# Changes to an antibody Fv modeled against a bacterial translation elongation factor-like protein

Target sequence: MEIKVGTISHTYEKIGVAVVELIESLRVGDLIHISGHRSDLTQRVDSMQLEHQHVQAADRGQSVGLKVSGEVREHDIVYKIIEED

Starting Fv: VH: DVQLQESGPSLVKPSQTLSLTCSVTGDVKGYPIWSWIRKFPGNRLEYMGYVDYDGRTRYNPSLKSRISITRDTSKNQYYLDLNSVTTEDTATYYCANYSLRYWGQGTLVTVSA VL: DIVLTQSPATLSVTPGNSVSLSCRASQSVEDNLHWYQQKSHESPRLLIKYADIRLSGIPSRFSGSGSGTDFTLSINSVETEDFGMYFCQQNRRSPSTFGGGTKLEIK

Predicted structure:
Amino acid sequence: MEIKVGTISHTYEKIGVAVVELIESLRVGDLIHISGHRSDLTQRVDSMQLEHQHVQAADRGQSVGLKVSGEVREHDIVYKIIEED
Amino acid sequence: DVQLQESGPSLVKPSQTLSLTCSVTGDVKGYPIWSWIRKFPGNRLEYMGYVDYDGRTRYNPSLKSRISITRDTSKNQYYLDLNSVTTEDTATYYCANYSLRYWGQGTLVTVSA
Amino acid sequence: DIVLTQSPATLSVTPGNSVSLSCRASQSVEDNLHWYQQKSHESPRLLIKYADIRLSGIPSRFSGSGSGTDFTLSINSVETEDFGMYFCQQNRRSPSTFGGGTKLEIK
Repeated sequence: MEIKVGTISHTYEKIGVAVVELIESLRVGDLIHISGHRSDLTQRVDSMQLEHQHVQAADRGQSVGLKVSGEVREHDIVYKIIEED
Repeated sequence: DVQLQESGPSLVKPSQTLSLTCSVTGDVKGYPIWSWIRKFPGNRLEYMGYVDYDGRTRYNPSLKSRISITRDTSKNQYYLDLNSVTTEDTATYYCANYSLRYWGQGTLVTVSA
Repeated sequence: DIVLTQSPATLSVTPGNSVSLSCRASQSVEDNLHWYQQKSHESPRLLIKYADIRLSGIPSRFSGSGSGTDFTLSINSVETEDFGMYFCQQNRRSPSTFGGGTKLEIK
């Protein structure tokens, strides 16, 4: 199961960070799929920042800096992969 | 890019366990989730389940815990076990990544007495 | 489970003509609907992801449209290499499901 959690509004390629405008919550350890015309990246959320502070979670309506392990672009969609035990 | 290849027996008897291996080569570090899909005679596709980077699994409920998907990350190999098979489990079995962008070639498994 | 109904089951076309393939979901899958081509003795090939995003390397004659429950794959000016099976797949709700397929064949 996959839900949309946000959209990439900006990228900082030199430091491997994407800014995500959240419409659902996101936590460190979540599995995400970032998809766009040129992007197909699946990864764990390893670190996030709000206002230059490391956080363990971010909520809808926040802009979070997300460490990304591969190529992503502005307007790419971020999905959370829901795992239910 | 990654390349996937399924391997295992092509003939399995009813009531036995169907066991397949997916071998993955290439740059696997960006692909933490590996899936199994099967195609029945008559062109019906079924998503079977996946295993993630922690070894956690998600299975199609239709397989009623007959299914086990496991991994050996040291070998980049991913395994499908399907228990108590019947002739209705005859299908071509594929492994793929999470987004189903990269697929193996598929392996036909026939379940017959 | 979400049922994906593909129509027509078989579509006969002369090369050079354009076609549309339908996929209808039993409940909304939003845009989480993907299109695959499968030729004889080959693995499925992802063409379109998330309803309308064509993958790199897929010819521009392929396009997707729709959202919610009604989706269309369009092929403008069909070429001989395009004949084969076409499947839709949803990943909005568990388990992920596939449509029954449309066979595109030469008229």

The site lay on the strands and adjoining loops of the elongation factor-like protein. Target Glu2, His33, Ser35, Tyr79 and Ile81 met tyrosines from both antibody chains. Leu31, Asp40, Thr42 and Arg44 faced the heavy chain, and the His37 loop faced the light chain.

Binder residues are prefixed HC (heavy) or LC (light), unprefixed residues are the target's, and numbering is sequential along each chain. All structures and binding effects here were computed, not measured. Each mutant was built on and compared with the reference, the best design up to that point.

## HC p.Tyr53Trp, HC p.Tyr98Leu and LC p.Tyr50Leu

Upon these changes, the complex was predicted to form far less readily. HC Tyr53 had hydrogen-bonded to Gly29 and Arg44, HC Tyr98 to Glu2, and LC Tyr50 to Glu2 and His33. All those hydroxyls were removed together, and the mutant could not be placed reliably, so no single change could be blamed.

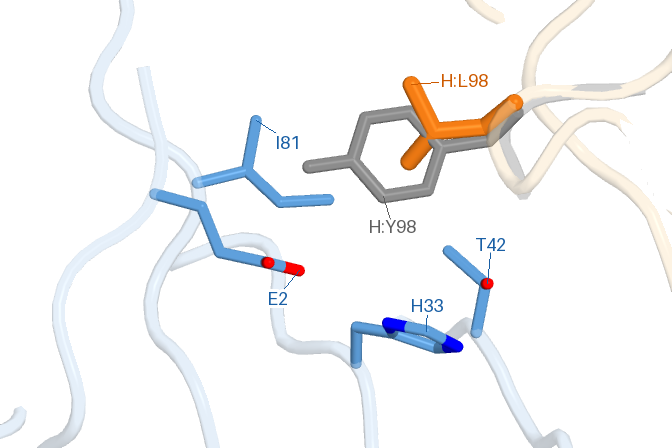
HC p.Tyr98Leu, overlaid on the earlier pose near Glu2, His33, Thr42 and Ile81, with the old side chain gray, the new one orange and target residues blue. Throughout, dashed lines are the polar contacts of just the one model drawn; the text counts only contacts that most of the models share.

## LC p.Ile53Thr

The predicted effect of LC p.Ile53Thr was that binding became neither stronger nor weaker. The threonine in CDR-L2 rested against His37 as the isoleucine had, suggesting that any branched side chain of about this size might serve. The LC Arg54 backbone gained a hydrogen bond to His37, but the reference stayed unchanged.

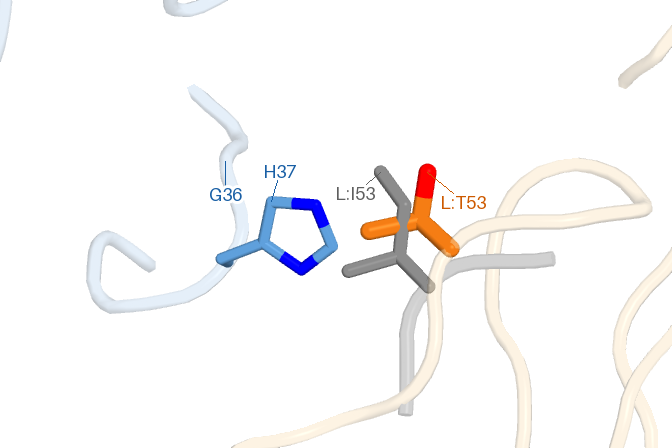
LC p.Ile53Thr beside Gly36 and His37.

## HC p.Arg58Asn, LC p.Asp31Pro and LC p.Tyr50Phe

One would expect this mutant to bind far more weakly than the reference. No dependable pose emerged. HC Arg58 and LC Asp31 had only grazed the target, whereas phenylalanine lacked the hydroxyl that LC Tyr50 offered Glu2 and His33. That loss was a plausible cause, though proline could also have distorted CDR-L1.

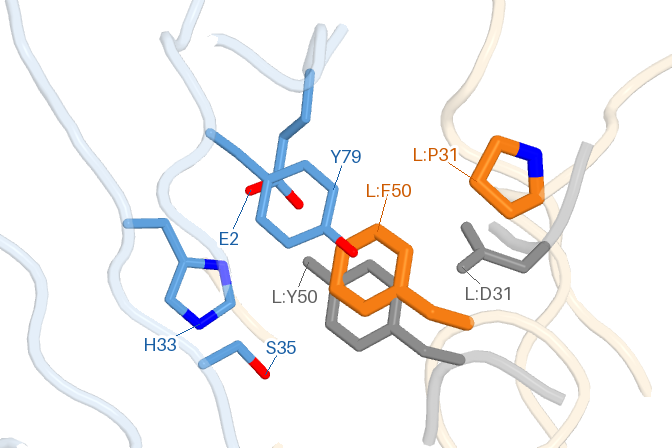
LC p.Tyr50Phe and LC p.Asp31Pro near Glu2, His33, Ser35 and Tyr79.

## LC p.Tyr50Lys

LC p.Tyr50Lys amounted to a predicted downgrade to binding, and its pose was uncertain. Besides hydrogen bonding, the tyrosine had lain against His33, Ser35 and Tyr79. Lysine offered a charge complementary to Glu2, but its flexible chain probably could not replace a flat ring.

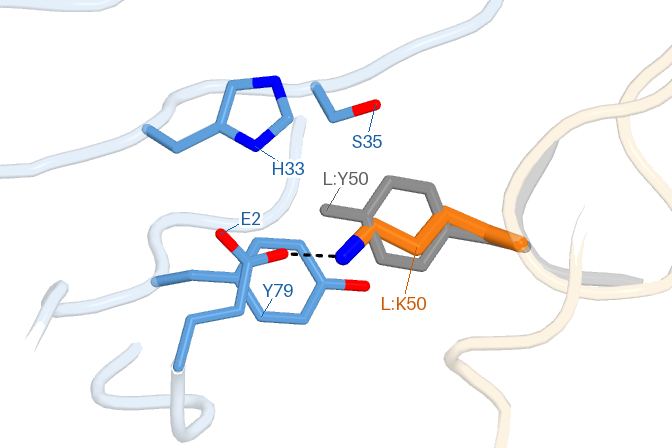
LC p.Tyr50Lys near Glu2, His33, Ser35 and Tyr79.

## HC p.Ser99Tyr

With HC p.Ser99Tyr, the binder was predicted to grip the target far worse. The small CDR-H3 serine had hydrogen-bonded to Asp40. The mutant had no trustworthy placement, perhaps because there was too little room for a ring.

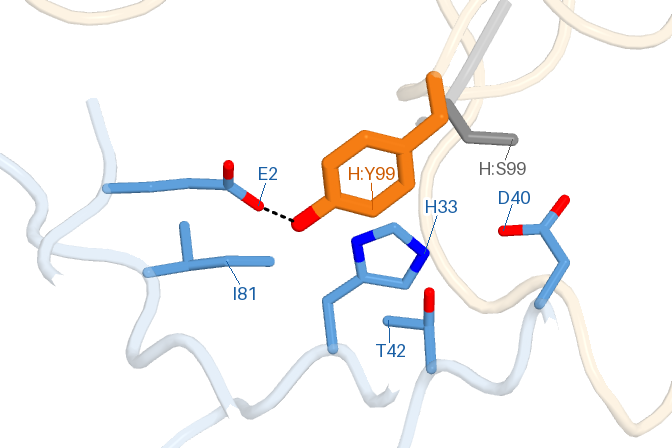
HC p.Ser99Tyr near Glu2, His33, Asp40, Thr42 and Ile81.

## HC p.Tyr31Gln

The modeled complex suggested that HC p.Tyr31Gln tightened binding. The CDR-H1 tyrosine had made no consistent contact, while glutamine hydrogen-bonded to the Asp40 backbone. Its flexible amide seemed better suited to reaching that strand. HC Tyr50 also gained a hydrogen bond to Glu83, and this mutant became the reference.

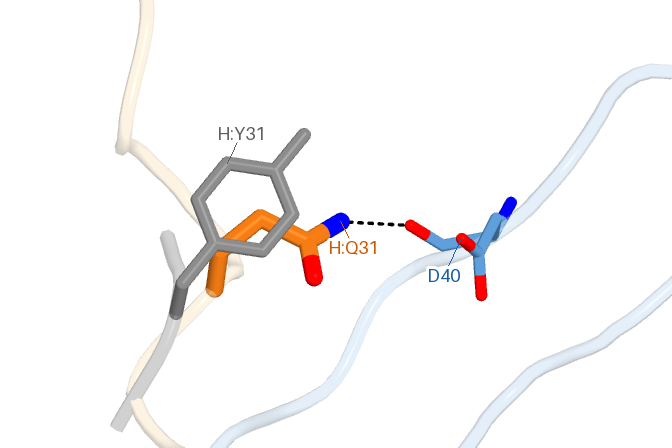
HC p.Tyr31Gln beside Asp40.

## LC p.Arg92Asn

Upon LC p.Arg92Asn, the modeled complex formed less readily. The CDR-L3 arginine had brushed Met1, Glu2 and Ile3, and asparagine still brushed Met1 and Glu2. Such faint contacts explained little, although losing positive charge near Glu2 may have mattered.

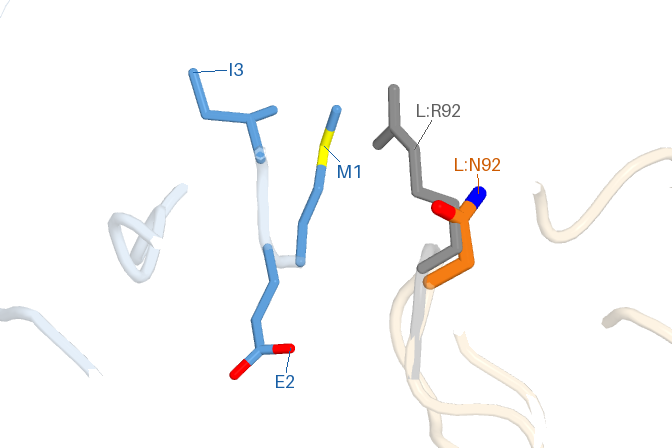
LC p.Arg92Asn near Met1, Glu2 and Ile3.

## LC p.Arg93Lys

The expected effect of LC p.Arg93Lys was to leave binding about as strong as before. Both side chains only skimmed Met1, and the charge was preserved at this peripheral position. The change was not kept.

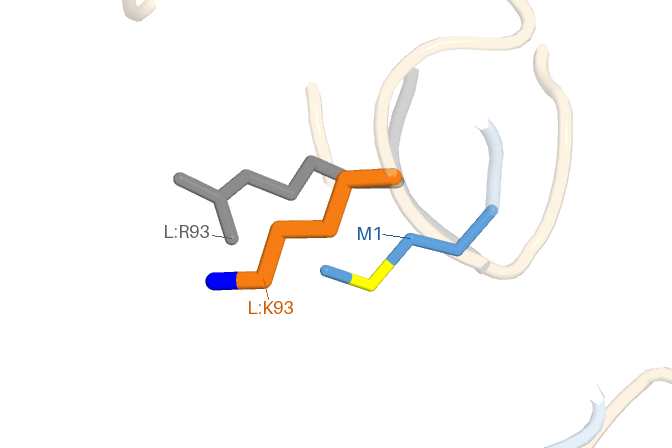
LC p.Arg93Lys beside Met1.

## HC p.Arg58Leu, LC p.Ile53Thr and LC p.Leu55Val

One would expect this mutant to bind more tightly than the reference, which it replaced. In the outgoing reference, HC Arg58 had contacted Glu83, hydrogen-bonded to the Glu84 backbone and formed a salt bridge with Asp85. Leucine merely grazed that tail, while HC Tyr50 settled against Glu83. LC Thr53 and LC Val55 touched the His37 loop lightly. These contacts did not explain the gain. LC p.Ile53Thr alone had been neutral earlier, and no single change could be credited.

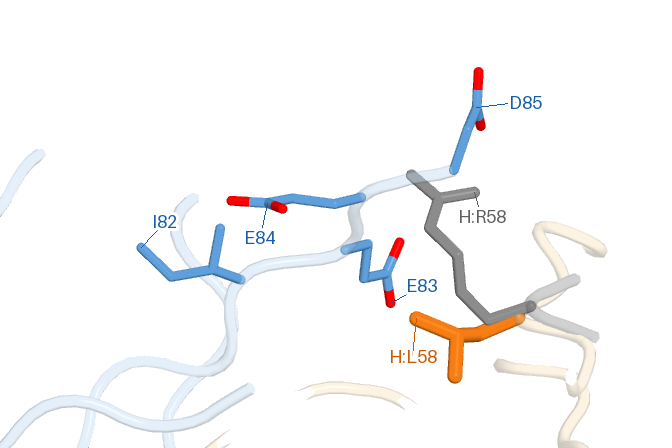
HC p.Arg58Leu near Ile82, Glu83, Glu84 and Asp85.

## LC p.Asp31Trp

LC p.Asp31Trp counted as a downgrade to predicted binding. The CDR-L1 aspartate had by now formed a salt bridge with Lys4, whereas tryptophan found no lasting contact. A new hydrogen bond from LC Asn91 to Glu2 apparently did not make up for the lost charge pair.

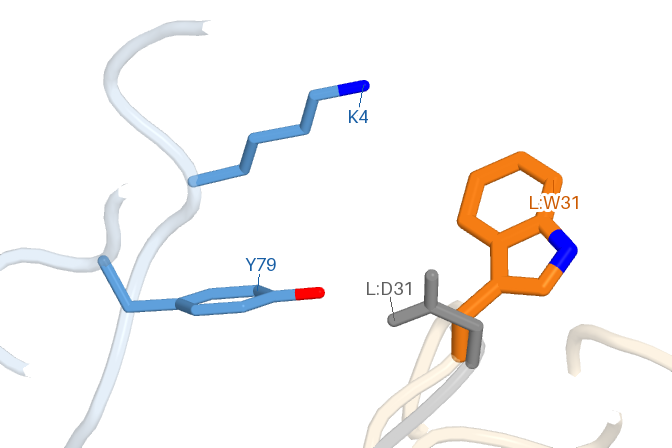
LC p.Asp31Trp near Lys4 and Tyr79.

## HC p.Tyr98Asn, LC p.Asp31Tyr and LC p.Asn32Lys

With these changes, the binder was expected to grip far worse. They removed the HC Tyr98 ring from Glu2, His33 and Ile81, the LC Asp31 charge from Lys4, and the LC Asn32 amide that had bonded to Glu2. The pose was unresolved, and the effects could not be separated.

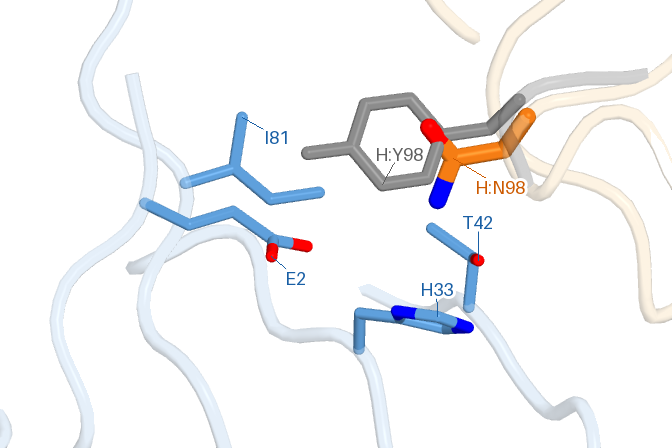
HC p.Tyr98Asn, overlaid on the earlier pose near Glu2, His33, Thr42 and Ile81.

## LC p.Tyr50His

The modeled complex suggested that LC p.Tyr50His left binding essentially unchanged. Histidine kept the hydrogen bond to Glu2 and the contact with Tyr79, and bonded to Ser35 instead of His33. LC Asp31 gained a hydrogen bond to Tyr79, while HC Tyr50 lost contact with Glu83. Given the lysine result, a ring capable of hydrogen bonding seemed to be what the position needed. The reference kept its tyrosine.

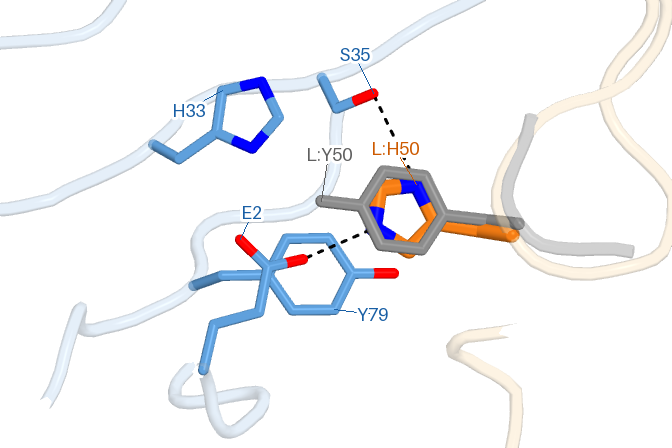
LC p.Tyr50His near Glu2, His33, Ser35 and Tyr79.

## HC p.Pro32Ile

Upon HC p.Pro32Ile, the complex was predicted to form more readily. The CDR-H1 proline had rested only on Thr42. Isoleucine spread across Leu31, Thr42 and Gln43, and its backbone hydrogen-bonded to Thr42. Proline lacks a backbone NH, so the change probably helped by supplying a donor as well as more nonpolar contact. HC Tyr98 also reached Thr42, although some LC contacts with Gly36 and His37 lapsed. This mutant became the reference.

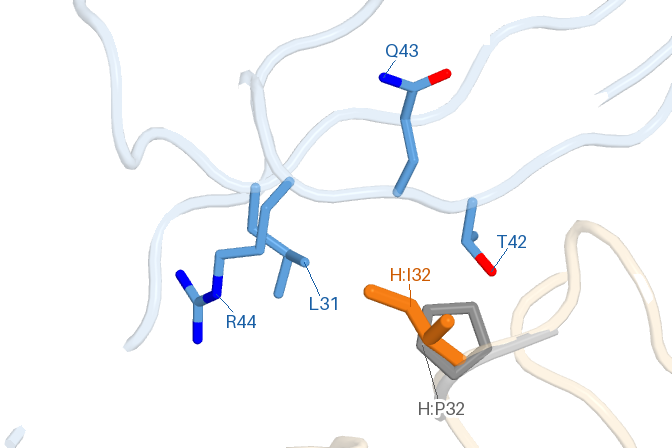
HC p.Pro32Ile near Leu31, Thr42, Gln43 and Arg44.

## HC p.Tyr98Asn

The predicted effect of HC p.Tyr98Asn alone was much weaker binding. The CDR-H3 tyrosine had spanned His33, Thr42 and Ile81. Asparagine hydrogen-bonded to Thr42 but fell short of the others, and the HC Ile32 backbone bond to Thr42 disappeared. Broad coverage by the ring thus appeared to outweigh a new polar contact.

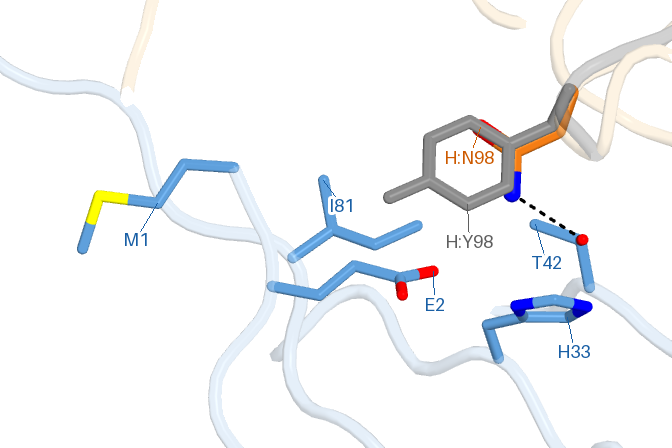
HC p.Tyr98Asn near Met1, Glu2, His33, Thr42 and Ile81.

## HC p.Lys29Phe, HC p.Tyr50Arg and LC p.Asp31Val

One would expect this mutant to bind more weakly than the reference. HC Phe29 lost the lysine's faint contact with Ser69, HC Arg50 only brushed Glu83 where tyrosine had leaned on it, and LC Val31 gave up the Lys4 salt bridge. LC Ser56 gained contacts with His37 and Arg38, seemingly too little to compensate. The lost salt bridge echoed LC p.Asp31Trp but was not isolated here.

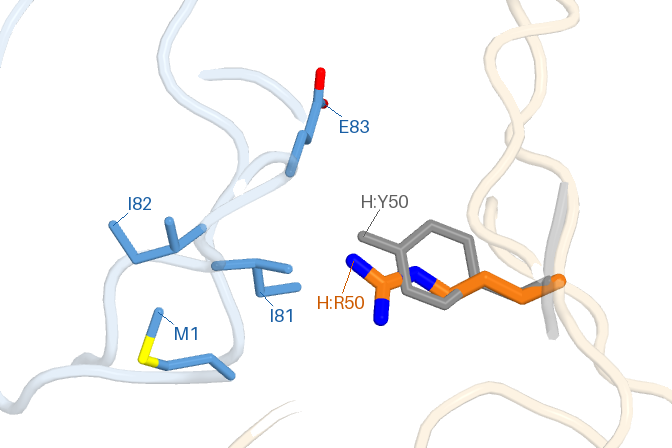
HC p.Tyr50Arg near Met1, Ile81, Ile82 and Glu83.

## HC p.Gly30Ser

HC p.Gly30Ser was computed to be neutral for binding and was not kept. Serine preserved the glycine's backbone-to-backbone hydrogen bond with Thr42, though not its bond to the Thr42 side chain. LC contacts with Gly36 and His37 returned. The position seemed to work mainly through its backbone.

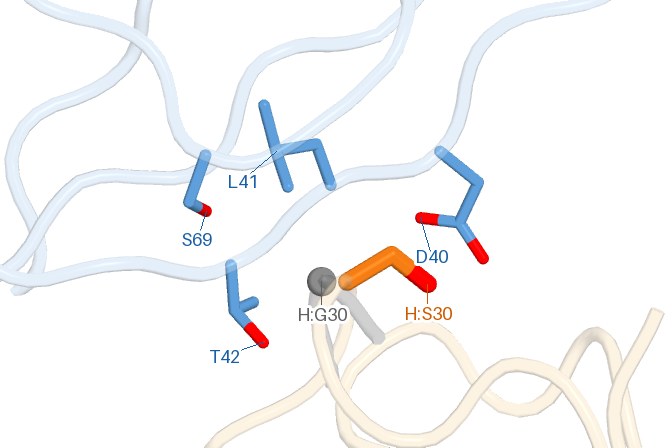
HC p.Gly30Ser near Asp40, Leu41, Thr42 and Ser69.

## HC p.Ile33Phe, HC p.Ser99Gln and LC p.Tyr50Ile

With these changes, the predicted grip was far worse, and no credible pose was found. Larger side chains replaced HC Ile33, against Leu31 and Thr42, and HC Ser99, bonded to Asp40. LC Tyr50 lost its ring and hydroxyl. Crowding, lost contacts or both could have been responsible.

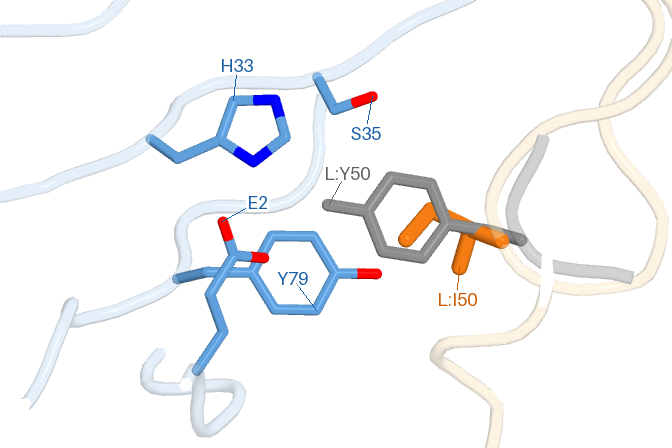
LC p.Tyr50Ile near Glu2, His33, Ser35 and Tyr79.

## LC p.Asn32Arg

The modeled complex suggested that LC p.Asn32Arg loosened binding. Arginine kept the asparagine's contact with Glu2 and added a hydrogen bond to its backbone, but no salt bridge. Elsewhere, Glu83 lost its contact with HC Tyr50 and its salt bridge with HC Arg56. The longer side chain may have shifted the Fv at the heavy chain's expense.

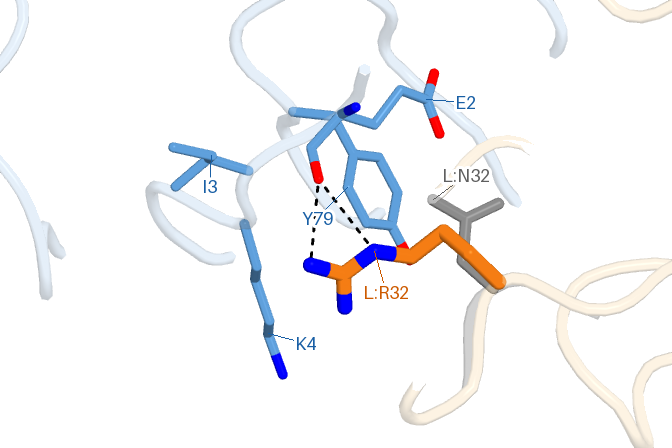
LC p.Asn32Arg near Glu2, Ile3, Lys4 and Tyr79.

## The final design

The best design carried HC p.Tyr31Gln, HC p.Pro32Ile, HC p.Arg58Leu, LC p.Ile53Thr and LC p.Leu55Val. It was predicted to bind far better than the starting Fv, with a confidently modeled interface.

Final Fv: VH: DVQLQESGPSLVKPSQTLSLTCSVTGDVKGQIIWSWIRKFPGNRLEYMGYVDYDGRTLYNPSLKSRISITRDTSKNQYYLDLNSVTTEDTATYYCANYSLRYWGQGTLVTVSA VL: DIVLTQSPATLSVTPGNSVSLSCRASQSVEDNLHWYQQKSHESPRLLIKYADTRVSGIPSRFSGSGSGTDFTLSINSVETEDFGMYFCQQNRRSPSTFGGGTKLEIK

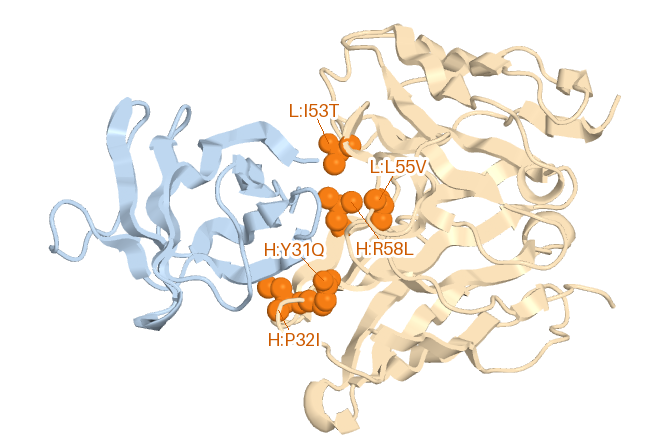
The whole final complex, with the target pale blue, the binder pale orange and side chains that differ from the start as orange spheres.

## What the predictions favored

The predictions favored rings around His33: tyrosine at HC 98 to cover Thr42 and Ile81, and tyrosine or histidine at LC 50 to bond with Glu2 and lie against Tyr79. Along the Asp40 to Gln43 strand, they favored glutamine at HC 31, a nonpolar residue with a free backbone NH at HC 32, and a small hydrogen-bonding serine at HC 99.

Around this core, LC Asp31 suited Lys4. The final model also paired HC Asp52 and HC Asp54 with Arg44, HC Arg56 with Glu83, and LC Lys49 with Ser35, though these binder residues were never varied. Modest substitutions were tolerated at HC 30, LC 53 and LC 93.

The predictions argued against removing either central ring, adding bulk at HC 99, or losing the acid at LC 31. Positive charge near Glu2 was no general remedy: LC Arg92 was worth keeping, but lysine at LC 50 and arginine at LC 32 each weakened modeled binding.